# Swapping side chains on a nanobody against a MarR family regulator

The target was a MarR family transcriptional regulator from Burkholderiales, and the binder was a 122-residue nanobody. Every complex described here was modeled, so both the structures and the binding outcomes are predictions, not measurements.

Target sequence: MTTQPEKNSAYLKFLNLVKALREMPTFPVMDATEERLLHHLESAWMAGKQVTVLEAMQLDAETSPATVHRRLKTLRKKGLITLTVDESDNRVKYVSATALATEYFAQLNNALIAATKGT

Starting nanobody: QVQLQESGGGLVQAGGSLRLSCAVSGSSFSSYLFGWYRQAPGKQREFVASITTRGSTYYRDSVKGRFTISRDNAKNTVYLQMNSLKPEDTAVYYCNALRAPRSETEEAENYWGQGTQVTVSS

In silico complex, binder last:
């Protein structure tokens, strides 16, 4: 009895649920860099942080700032983020989740809960 | 093309209630996700509540149990019922309409209203 079959089964169930979620027509297709960036943003937002575009470009140490900037543009075009201008300094832009991103992360949480149900 | 017009803001005492309305013009109301966002002076616009095309709702933790978002597809209107208002709820409230792109060559449709001021006095 050295393994936890039900834990392994829950993990595989979670991976399958996430795969199904990403294939739903509701959500746009994301590449690996976009997905990683969106998850970094979610982590910062849940910590209560306001995230500027400049700060977002530094969230993923493994990815160049130029590449992150391009992925912020594609995430915006895909409807997963929105940019808002600082009311006192129009050179400062903040990155915020859209209703679509909020739904996406809620569905990920639901997938996790579902995967552990009945294990 | 979609246009959003908020109404129902104003000055209210702490503990009071307000109901915001967002009148949505244009076609395909039922195909949009809607949200309410708010922005206090000097702060980033922050998420308050959203409602999906199927009617599922999501809330910022600080407003859960106090605020209710709803949509009326027959009237093309989105509502935010705000109860037990606190001074920290003071902000300009914005209605948002979003539709995800259907293909890789399309951009999302993302529309904002002009905002309505909510001021909660202590």
């Amino acid at each position: 009895m050295t393994t936890q079959p039900e834990k392994n089964s829950a993990y595989l169930k979670f991976l399958n649920l996430v795969k199904a979620l990403r294939e739903m027509p509701t959500f746009p297709v994301m590449d690996a860099t976009e997905e990683r960036l969106l998850h970094h943003l979610e982590s910062a937002w849940m910590a209560g942080k306001q995230v500027t575009v400049l700060e977002a470009m530094q969230l993923d140490a493994e990815t160049s700032p130029a590449t992150v900037h391009r992925r912020l543009k594609t995430l915006r075009k895909k409807g997963l983020i929105t940019l808002t201008v600082d009311e006192s300094d129009n050179r400062v832009k903040y990155v915020s989740a859209t209703a679509l991103a909020t739904e996406y992360f809620a569905q990920l949480n639901n997938a996790l809960i579902a995967a552990t149900k009945g294990t | 093309q979609v246009q959003l017009q908020e109404s129902g803001g104003g000055l209210v005492q702490a503990g009071g209630s307000l109901r915001l309305s967002c009148a949505v013009s244009g076609s395909s109301f039922s195909s949009y996700l809607f949200g309410w966002y708010r922005q206090a002076p000097g702060k980033q616009r922050e998420f308050v509540a959203s409602i999906t095309t199927r009617g599922s709702t999501y809330y910022r933790d600080s407003v859960k149990g106090r605020f209710t978002i709803s949509r009326d597809n027959a009237k093309n209107t989105v509502y935010l019922q705000m109860n037990s208002l606190k001074p920290e709820d003071t902000a300009v409230y914005y209605c948002n309409a979003l539709r995800a792109p259907r293909s890789e060559t399309e951009e999302a449709e993302n529309y904002w209203g002009q905002g309505t001021q909510v001021t909660v006095s202590s």

Residues are numbered sequentially along each chain, not by an antibody scheme, and all swaps were in the nanobody.

The starting design sat against the target helix that carries Ala99, Leu100, Thr102, Glu103 and Ala106. Leu33 in CDR1 and Ser50, Thr52 and Tyr58 in CDR2 rested on this helix, while Arg54 formed a salt bridge with target Glu103. CDR3 reached target Lys77 and Lys78, and the framework added hydrogen bonds, including those from Tyr37 to the backbone of target Ala97 and Ala99.

## Ser50Trp + Arg102Lys

Ser50Trp + Arg102Lys was predicted to harm binding relative to the starting design. Ser50 had rested against target Ala99, whereas Arg102 in CDR3 had no lasting contact. The variant could not be placed reliably on the target, leaving each swap's role unclear.

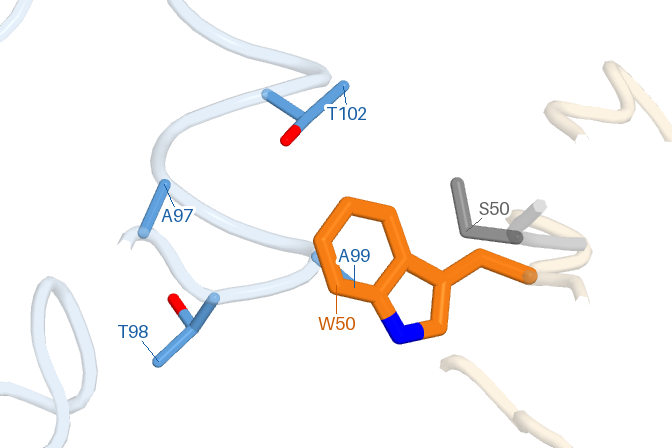
Ser50Trp beside target Ala97, Thr98, Ala99 and Thr102, with the old side chain in gray, the new one in orange and the target's residues in blue. Here and below, any dashes link polar atoms that lie close in one sampled model; the discussion ignores those that don't recur across predictions.

## Leu33Asn + Ser50Thr

Leu33Asn + Ser50Thr greatly reduced predicted affinity compared with the start. Leu33 had covered target Ala99 and Leu100, a nonpolar patch that probably suits a polar amide poorly. No dependable complex emerged, though, and the extra methyl group at position 50 may share the blame.

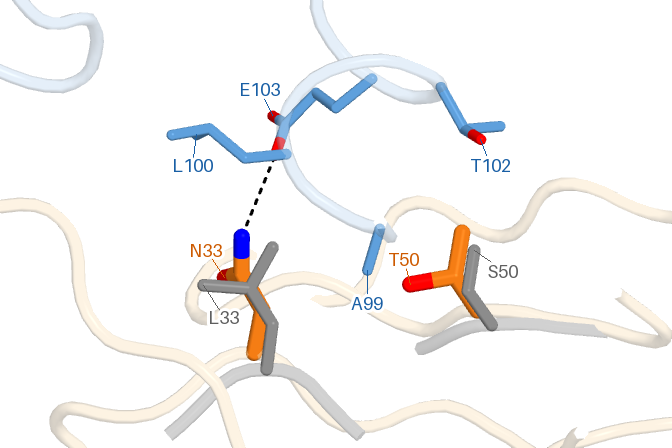
Leu33Asn + Ser50Thr near target Ala99, Leu100, Thr102 and Glu103.

## Ser50Phe

Carrying Ser50Phe, the nanobody was expected to bind worse than the starting design. A large ring replaced the small hydroxyl next to target Ala99, and the binding geometry became uncertain. Bulk alone did not seem to help in these surroundings.

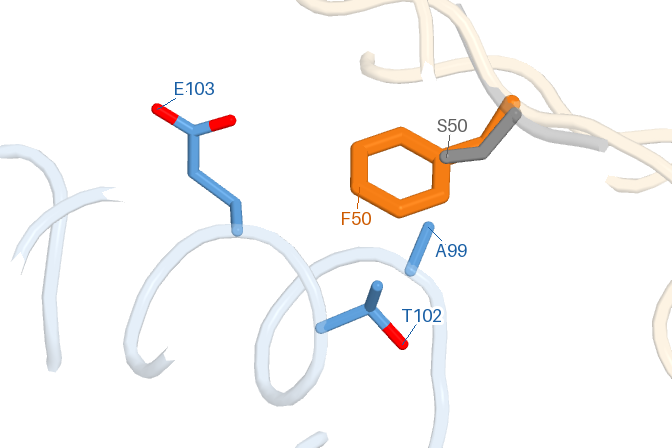
Ser50Phe beside target Ala99, Thr102 and Glu103.

## Arg102Lys

Arg102Lys yielded a far weaker predicted grip than the start, with no trustworthy pose. The swap preserved the positive charge, and the arginine had made no persistent contact with the target, so the contacts do not explain the loss.

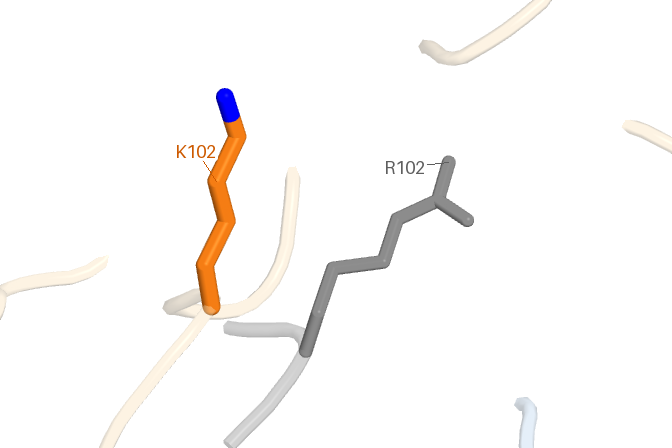
Arg102Lys, with no target residue close enough to be drawn.

## Ser50Trp + Arg54Ser + Arg102Lys

For predicted binding, Ser50Trp + Arg54Ser + Arg102Lys was a large gain over the start and became the best design so far. Where Ser50 had touched only target Ala99, Trp50 spread across Thr98, Ala99 and Thr102. Ser54 replaced the salt bridge to target Glu103 with a hydrogen bond, and Lys102 still had no steady partner.

The wider interface shifted too. Tyr58 traded packing against target Glu103 for a hydrogen bond to it. Framework Gln44 left target Tyr94 and gained Glu87 and the Val85 backbone, while Leu98 in CDR3 eased away from target Leu100.

Only Arg54Ser separated this design from the first variant, so that swap made the difference in this combination. Perhaps removing the long arginine let CDR2 settle in a way that accommodated the tryptophan.

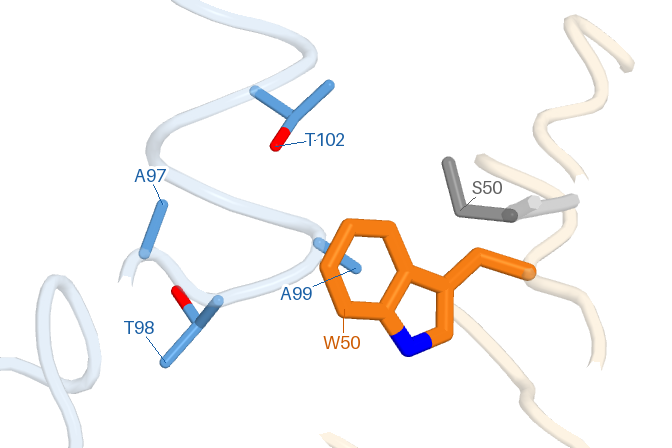
Ser50Trp beside target Ala97, Thr98, Ala99 and Thr102.

## Ser56Thr + Glu107Asp

Ser56Thr + Glu107Asp sharply lowered predicted affinity relative to the new triple variant. Position 56 in CDR2 only grazed target Glu103 before and after, and position 107 in CDR3 stayed against target Lys77. Farther away, Gln44 lost its hold on target Val85 and Glu87. The shorter acid or the branched threonine may have nudged the whole nanobody, but their effects could not be separated.

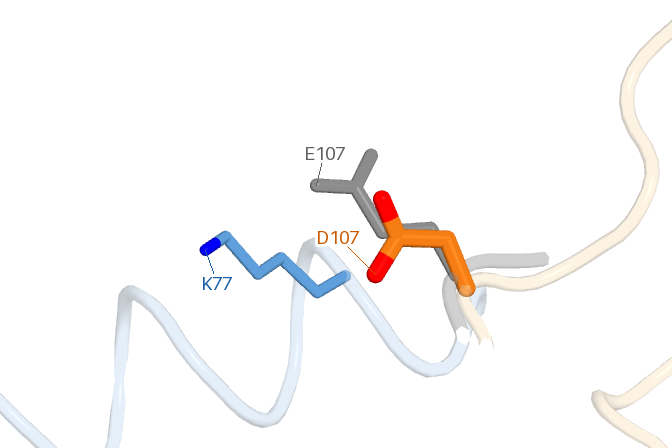
Glu107Asp beside target Lys77.

## Trp50Phe

With Trp50Phe, the nanobody was modeled to bind far worse than the best design so far. Phenylalanine touched the same target residues, Thr98, Ala99 and Thr102, but Ser54 lost its hydrogen bond to target Glu103. Tryptophan's broader double ring probably fitted this surface more fully and helped position the rest of CDR2.

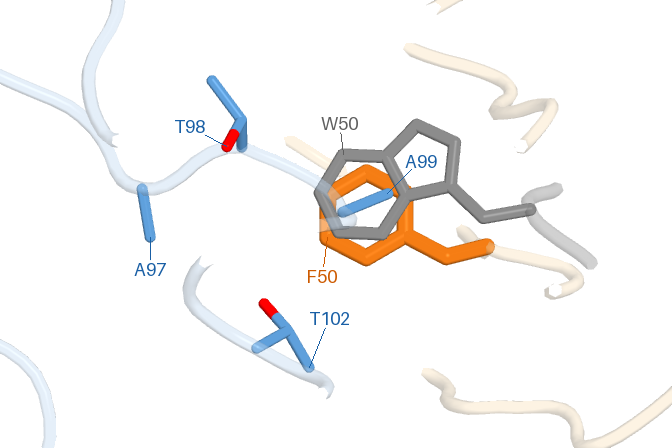
Trp50Phe beside target Ala97, Thr98, Ala99 and Thr102.

## Trp50Ser + Tyr58Leu

Trp50Ser + Tyr58Leu gave a much looser predicted grip than the best design so far, and no clear placement. The pair removed both CDR2 aromatics that had leaned on target Thr102, along with the tyrosine hydroxyl that had bonded to target Glu103. Either loss could have mattered.

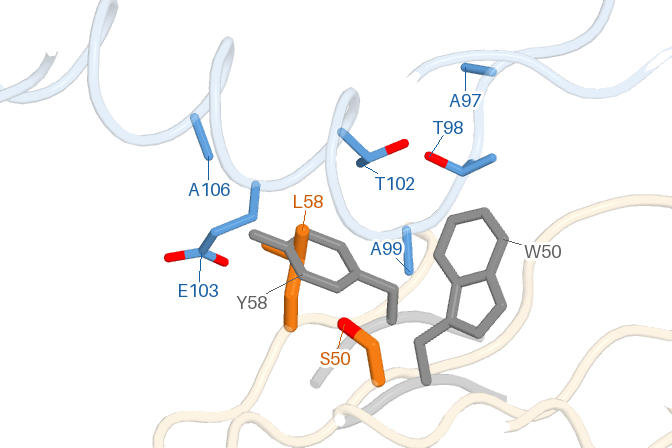
Trp50Ser + Tyr58Leu near target Ala97, Thr98, Ala99, Thr102, Glu103 and Ala106.

## Leu33His

Leu33His was very harmful to predicted binding against the same triple variant, and left the pose in doubt. Histidine offered a flat, polar ring where leucine had met target Ala99 and Leu100. Together with the earlier asparagine variant, this suggested that the patch prefers a hydrocarbon side chain.

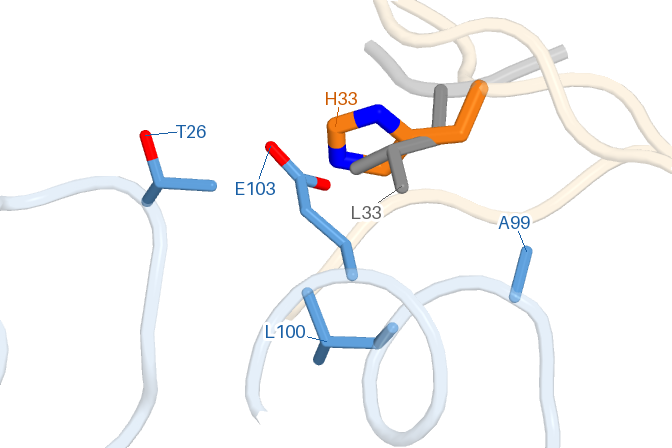
Leu33His near target Thr26, Ala99, Leu100 and Glu103.

## Thr52Asn + Ser54Thr + Leu98Phe

Thr52Asn + Ser54Thr + Leu98Phe cut computed affinity far below that of the best design so far. Thr52 and Ser54 had both engaged target Glu103, while Leu98 had only brushed target Gly79, Thr98 and Leu100. All three replacements were larger, so crowding is plausible, but without a reliable complex none could be singled out.

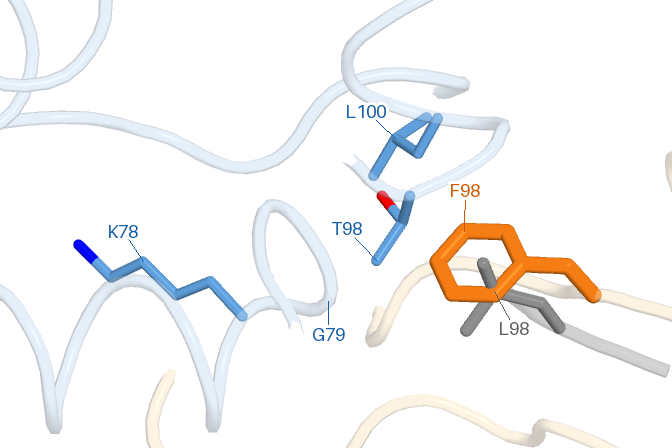
Leu98Phe near target Lys78, Gly79, Thr98 and Leu100.

## Ala108Tyr

Carrying Ala108Tyr, the nanobody was expected to bind much worse than the best design so far, and its position became uncertain. Ala108 in CDR3 had lain against target Lys78 and made a backbone-to-backbone hydrogen bond with target Lys77. Such a bond needs the two chains close together, which a bulky ring may have prevented.

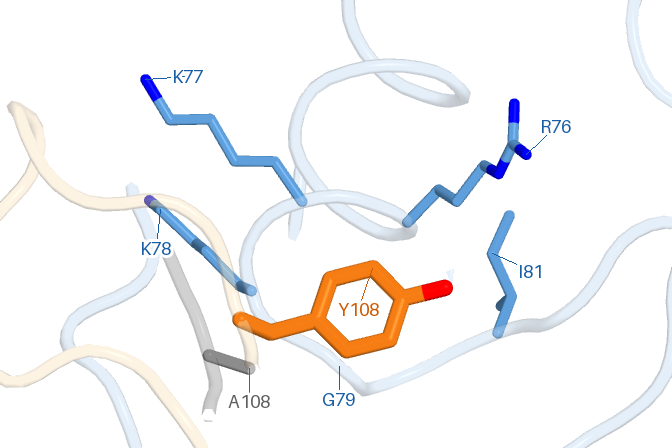
Ala108Tyr near target Arg76, Lys77, Lys78, Gly79 and Ile81.

## Leu98Val

Leu98Val left a far weaker modeled grip than the best design so far, with no convincing pose. Leucine's faint contacts with target Gly79, Thr98 and Leu100 hardly explain that. Since both this smaller residue and the earlier variant with phenylalanine fared poorly, leucine may have helped shape CDR3 itself.

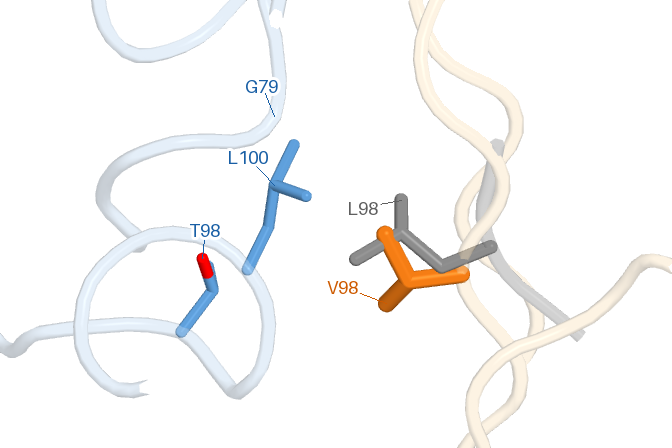
Leu98Val near target Gly79, Thr98 and Leu100.

## Tyr58Gly + Pro101Glu + Ala108Trp

Tyr58Gly + Pro101Glu + Ala108Trp was a major setback for predicted binding relative to the best design so far. Glycine removed the side chain that had met target Thr102 and Glu103. Glutamate added charge where CDR3's Pro101 had touched target Pro28 and Lys78, and tryptophan added bulk beside the backbone bond to target Lys77. No reliable pose showed which mattered most.

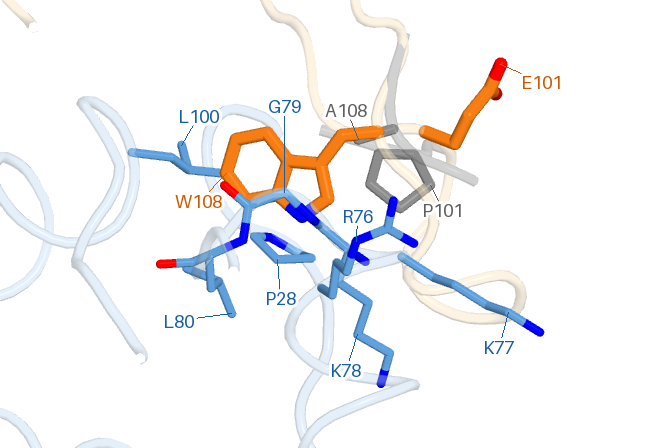
Pro101Glu and Ala108Trp laid onto the earlier design's pose, near target Pro28, Arg76, Lys77, Lys78, Gly79, Leu80 and Leu100.

## Ala100Glu

Ala100Glu steeply reduced predicted affinity compared with the best design so far. This CDR3 alanine had nestled against Phe27 and Pro28 in a target loop. The variant's placement was unresolved, but a longer, charged side chain would likely fit poorly against those nonpolar rings.

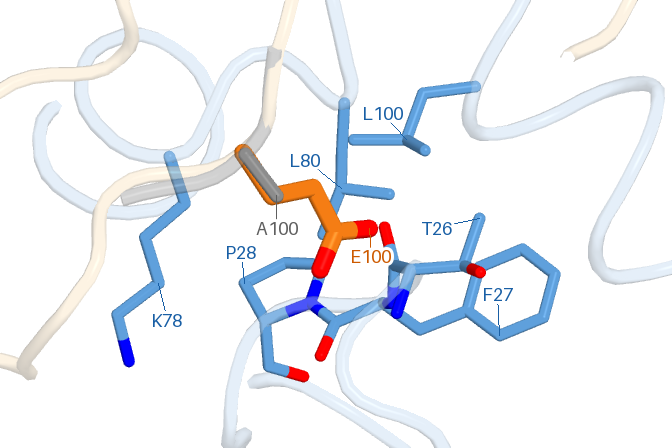
Ala100Glu laid onto the earlier design's pose, near target Thr26, Phe27, Pro28, Lys78, Leu80 and Leu100.

## Pro101Asn

With Pro101Asn, the nanobody was predicted to bind better than the triple variant, and the swap was carried forward. Asparagine only skimmed target Pro28, giving up proline's packing there and on target Lys78, and Ser54 lost its bond to target Glu103.

The gain seemed to come from next door. The nanobody's Lys102, previously idle, now touched target Pro25 and hydrogen-bonded to the backbone of target Arg22 and Met24. Removing proline's rigid ring may have freed CDR3 to deliver the lysine to these carbonyl oxygens, which are good partners for its charged amine.

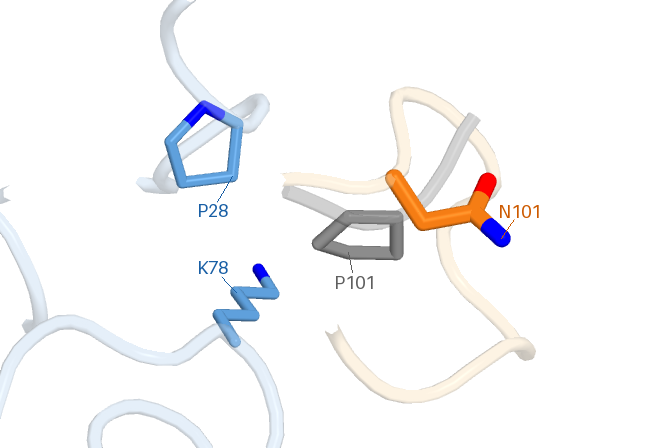
Pro101Asn near target Pro28 and Lys78.

## Thr52Ser + Thr105Val

Thr52Ser + Thr105Val firmed up the predicted grip relative to the Pro101Asn design, and both swaps were kept. Thr52 had simply rested against target Glu103, whereas Ser52 also hydrogen-bonded to it, and Ser54 regained its own bond. In CDR3, Val105 gave up the backbone hydrogen bond that threonine had made with target Lys77. The contacts point toward the smaller serine fitting better around the glutamate, although neither swap was tried alone.

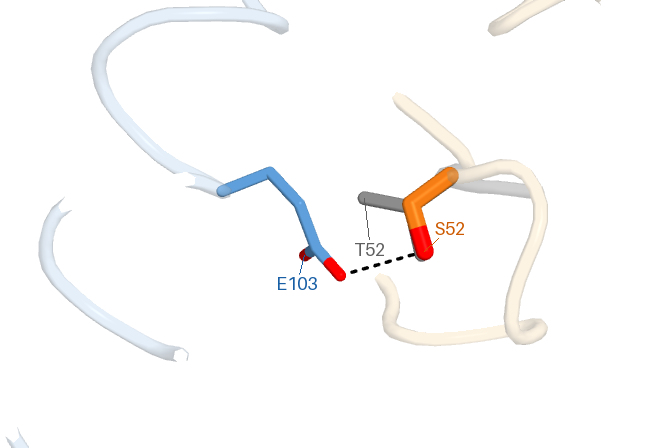
Thr52Ser beside target Glu103.

## The resulting nanobody

The best design overall carried Ser50Trp + Thr52Ser + Arg54Ser + Pro101Asn + Arg102Lys + Thr105Val. It was predicted to bind far better than the start, with a confidently modeled interface.

Final nanobody: QVQLQESGGGLVQAGGSLRLSCAVSGSSFSSYLFGWYRQAPGKQREFVAWISTSGSTYYRDSVKGRFTISRDNAKNTVYLQMNSLKPEDTAVYYCNALRANKSEVEEAENYWGQGTQVTVSS

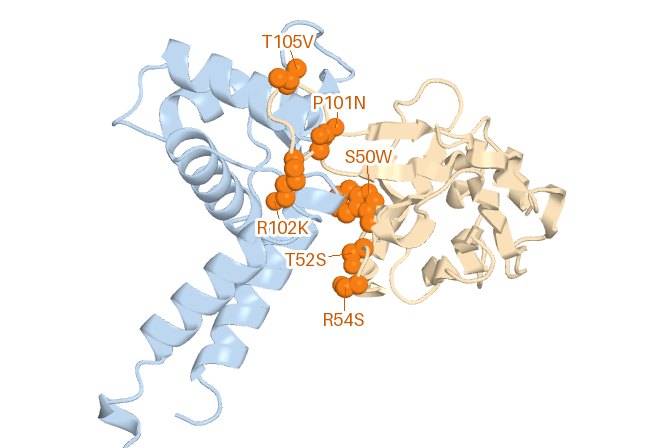
The whole final complex, with the target in pale blue, the nanobody in pale orange and the side chains that differ from the start as orange spheres.

## What this target wants from a binder

Along the target helix, the predictions favored nonpolar cover next to neutral hydrogen-bond donors. The nanobody's Leu33 covered target Ala99 and Leu100, and Trp50 spanned target Thr98, Ala99 and Thr102. Ser52, Ser54 and Tyr58 ringed target Glu103 with hydroxyls. These choices depended on each other: tryptophan paid off only once Arg54 had become serine.

In CDR3, they favored small residues at close approaches, with Ala100 against target Phe27 and Pro28, and Ala108 beside Glu107 at target Lys77 and Lys78. Asn101 in place of proline apparently let Lys102 reach the target backbone, where it ended up bonding to Arg22, Met24 and Phe27. Framework Gln44 added a foothold at target Val85 and Glu87.

The predictions argued against polar residues at nanobody position 33, a smaller ring at 50, glutamate at 100, bulk at 108, and replacing Leu98 despite its light contact. Variants that removed Tyr58 or shortened Glu107 also fared poorly, though always alongside other swaps.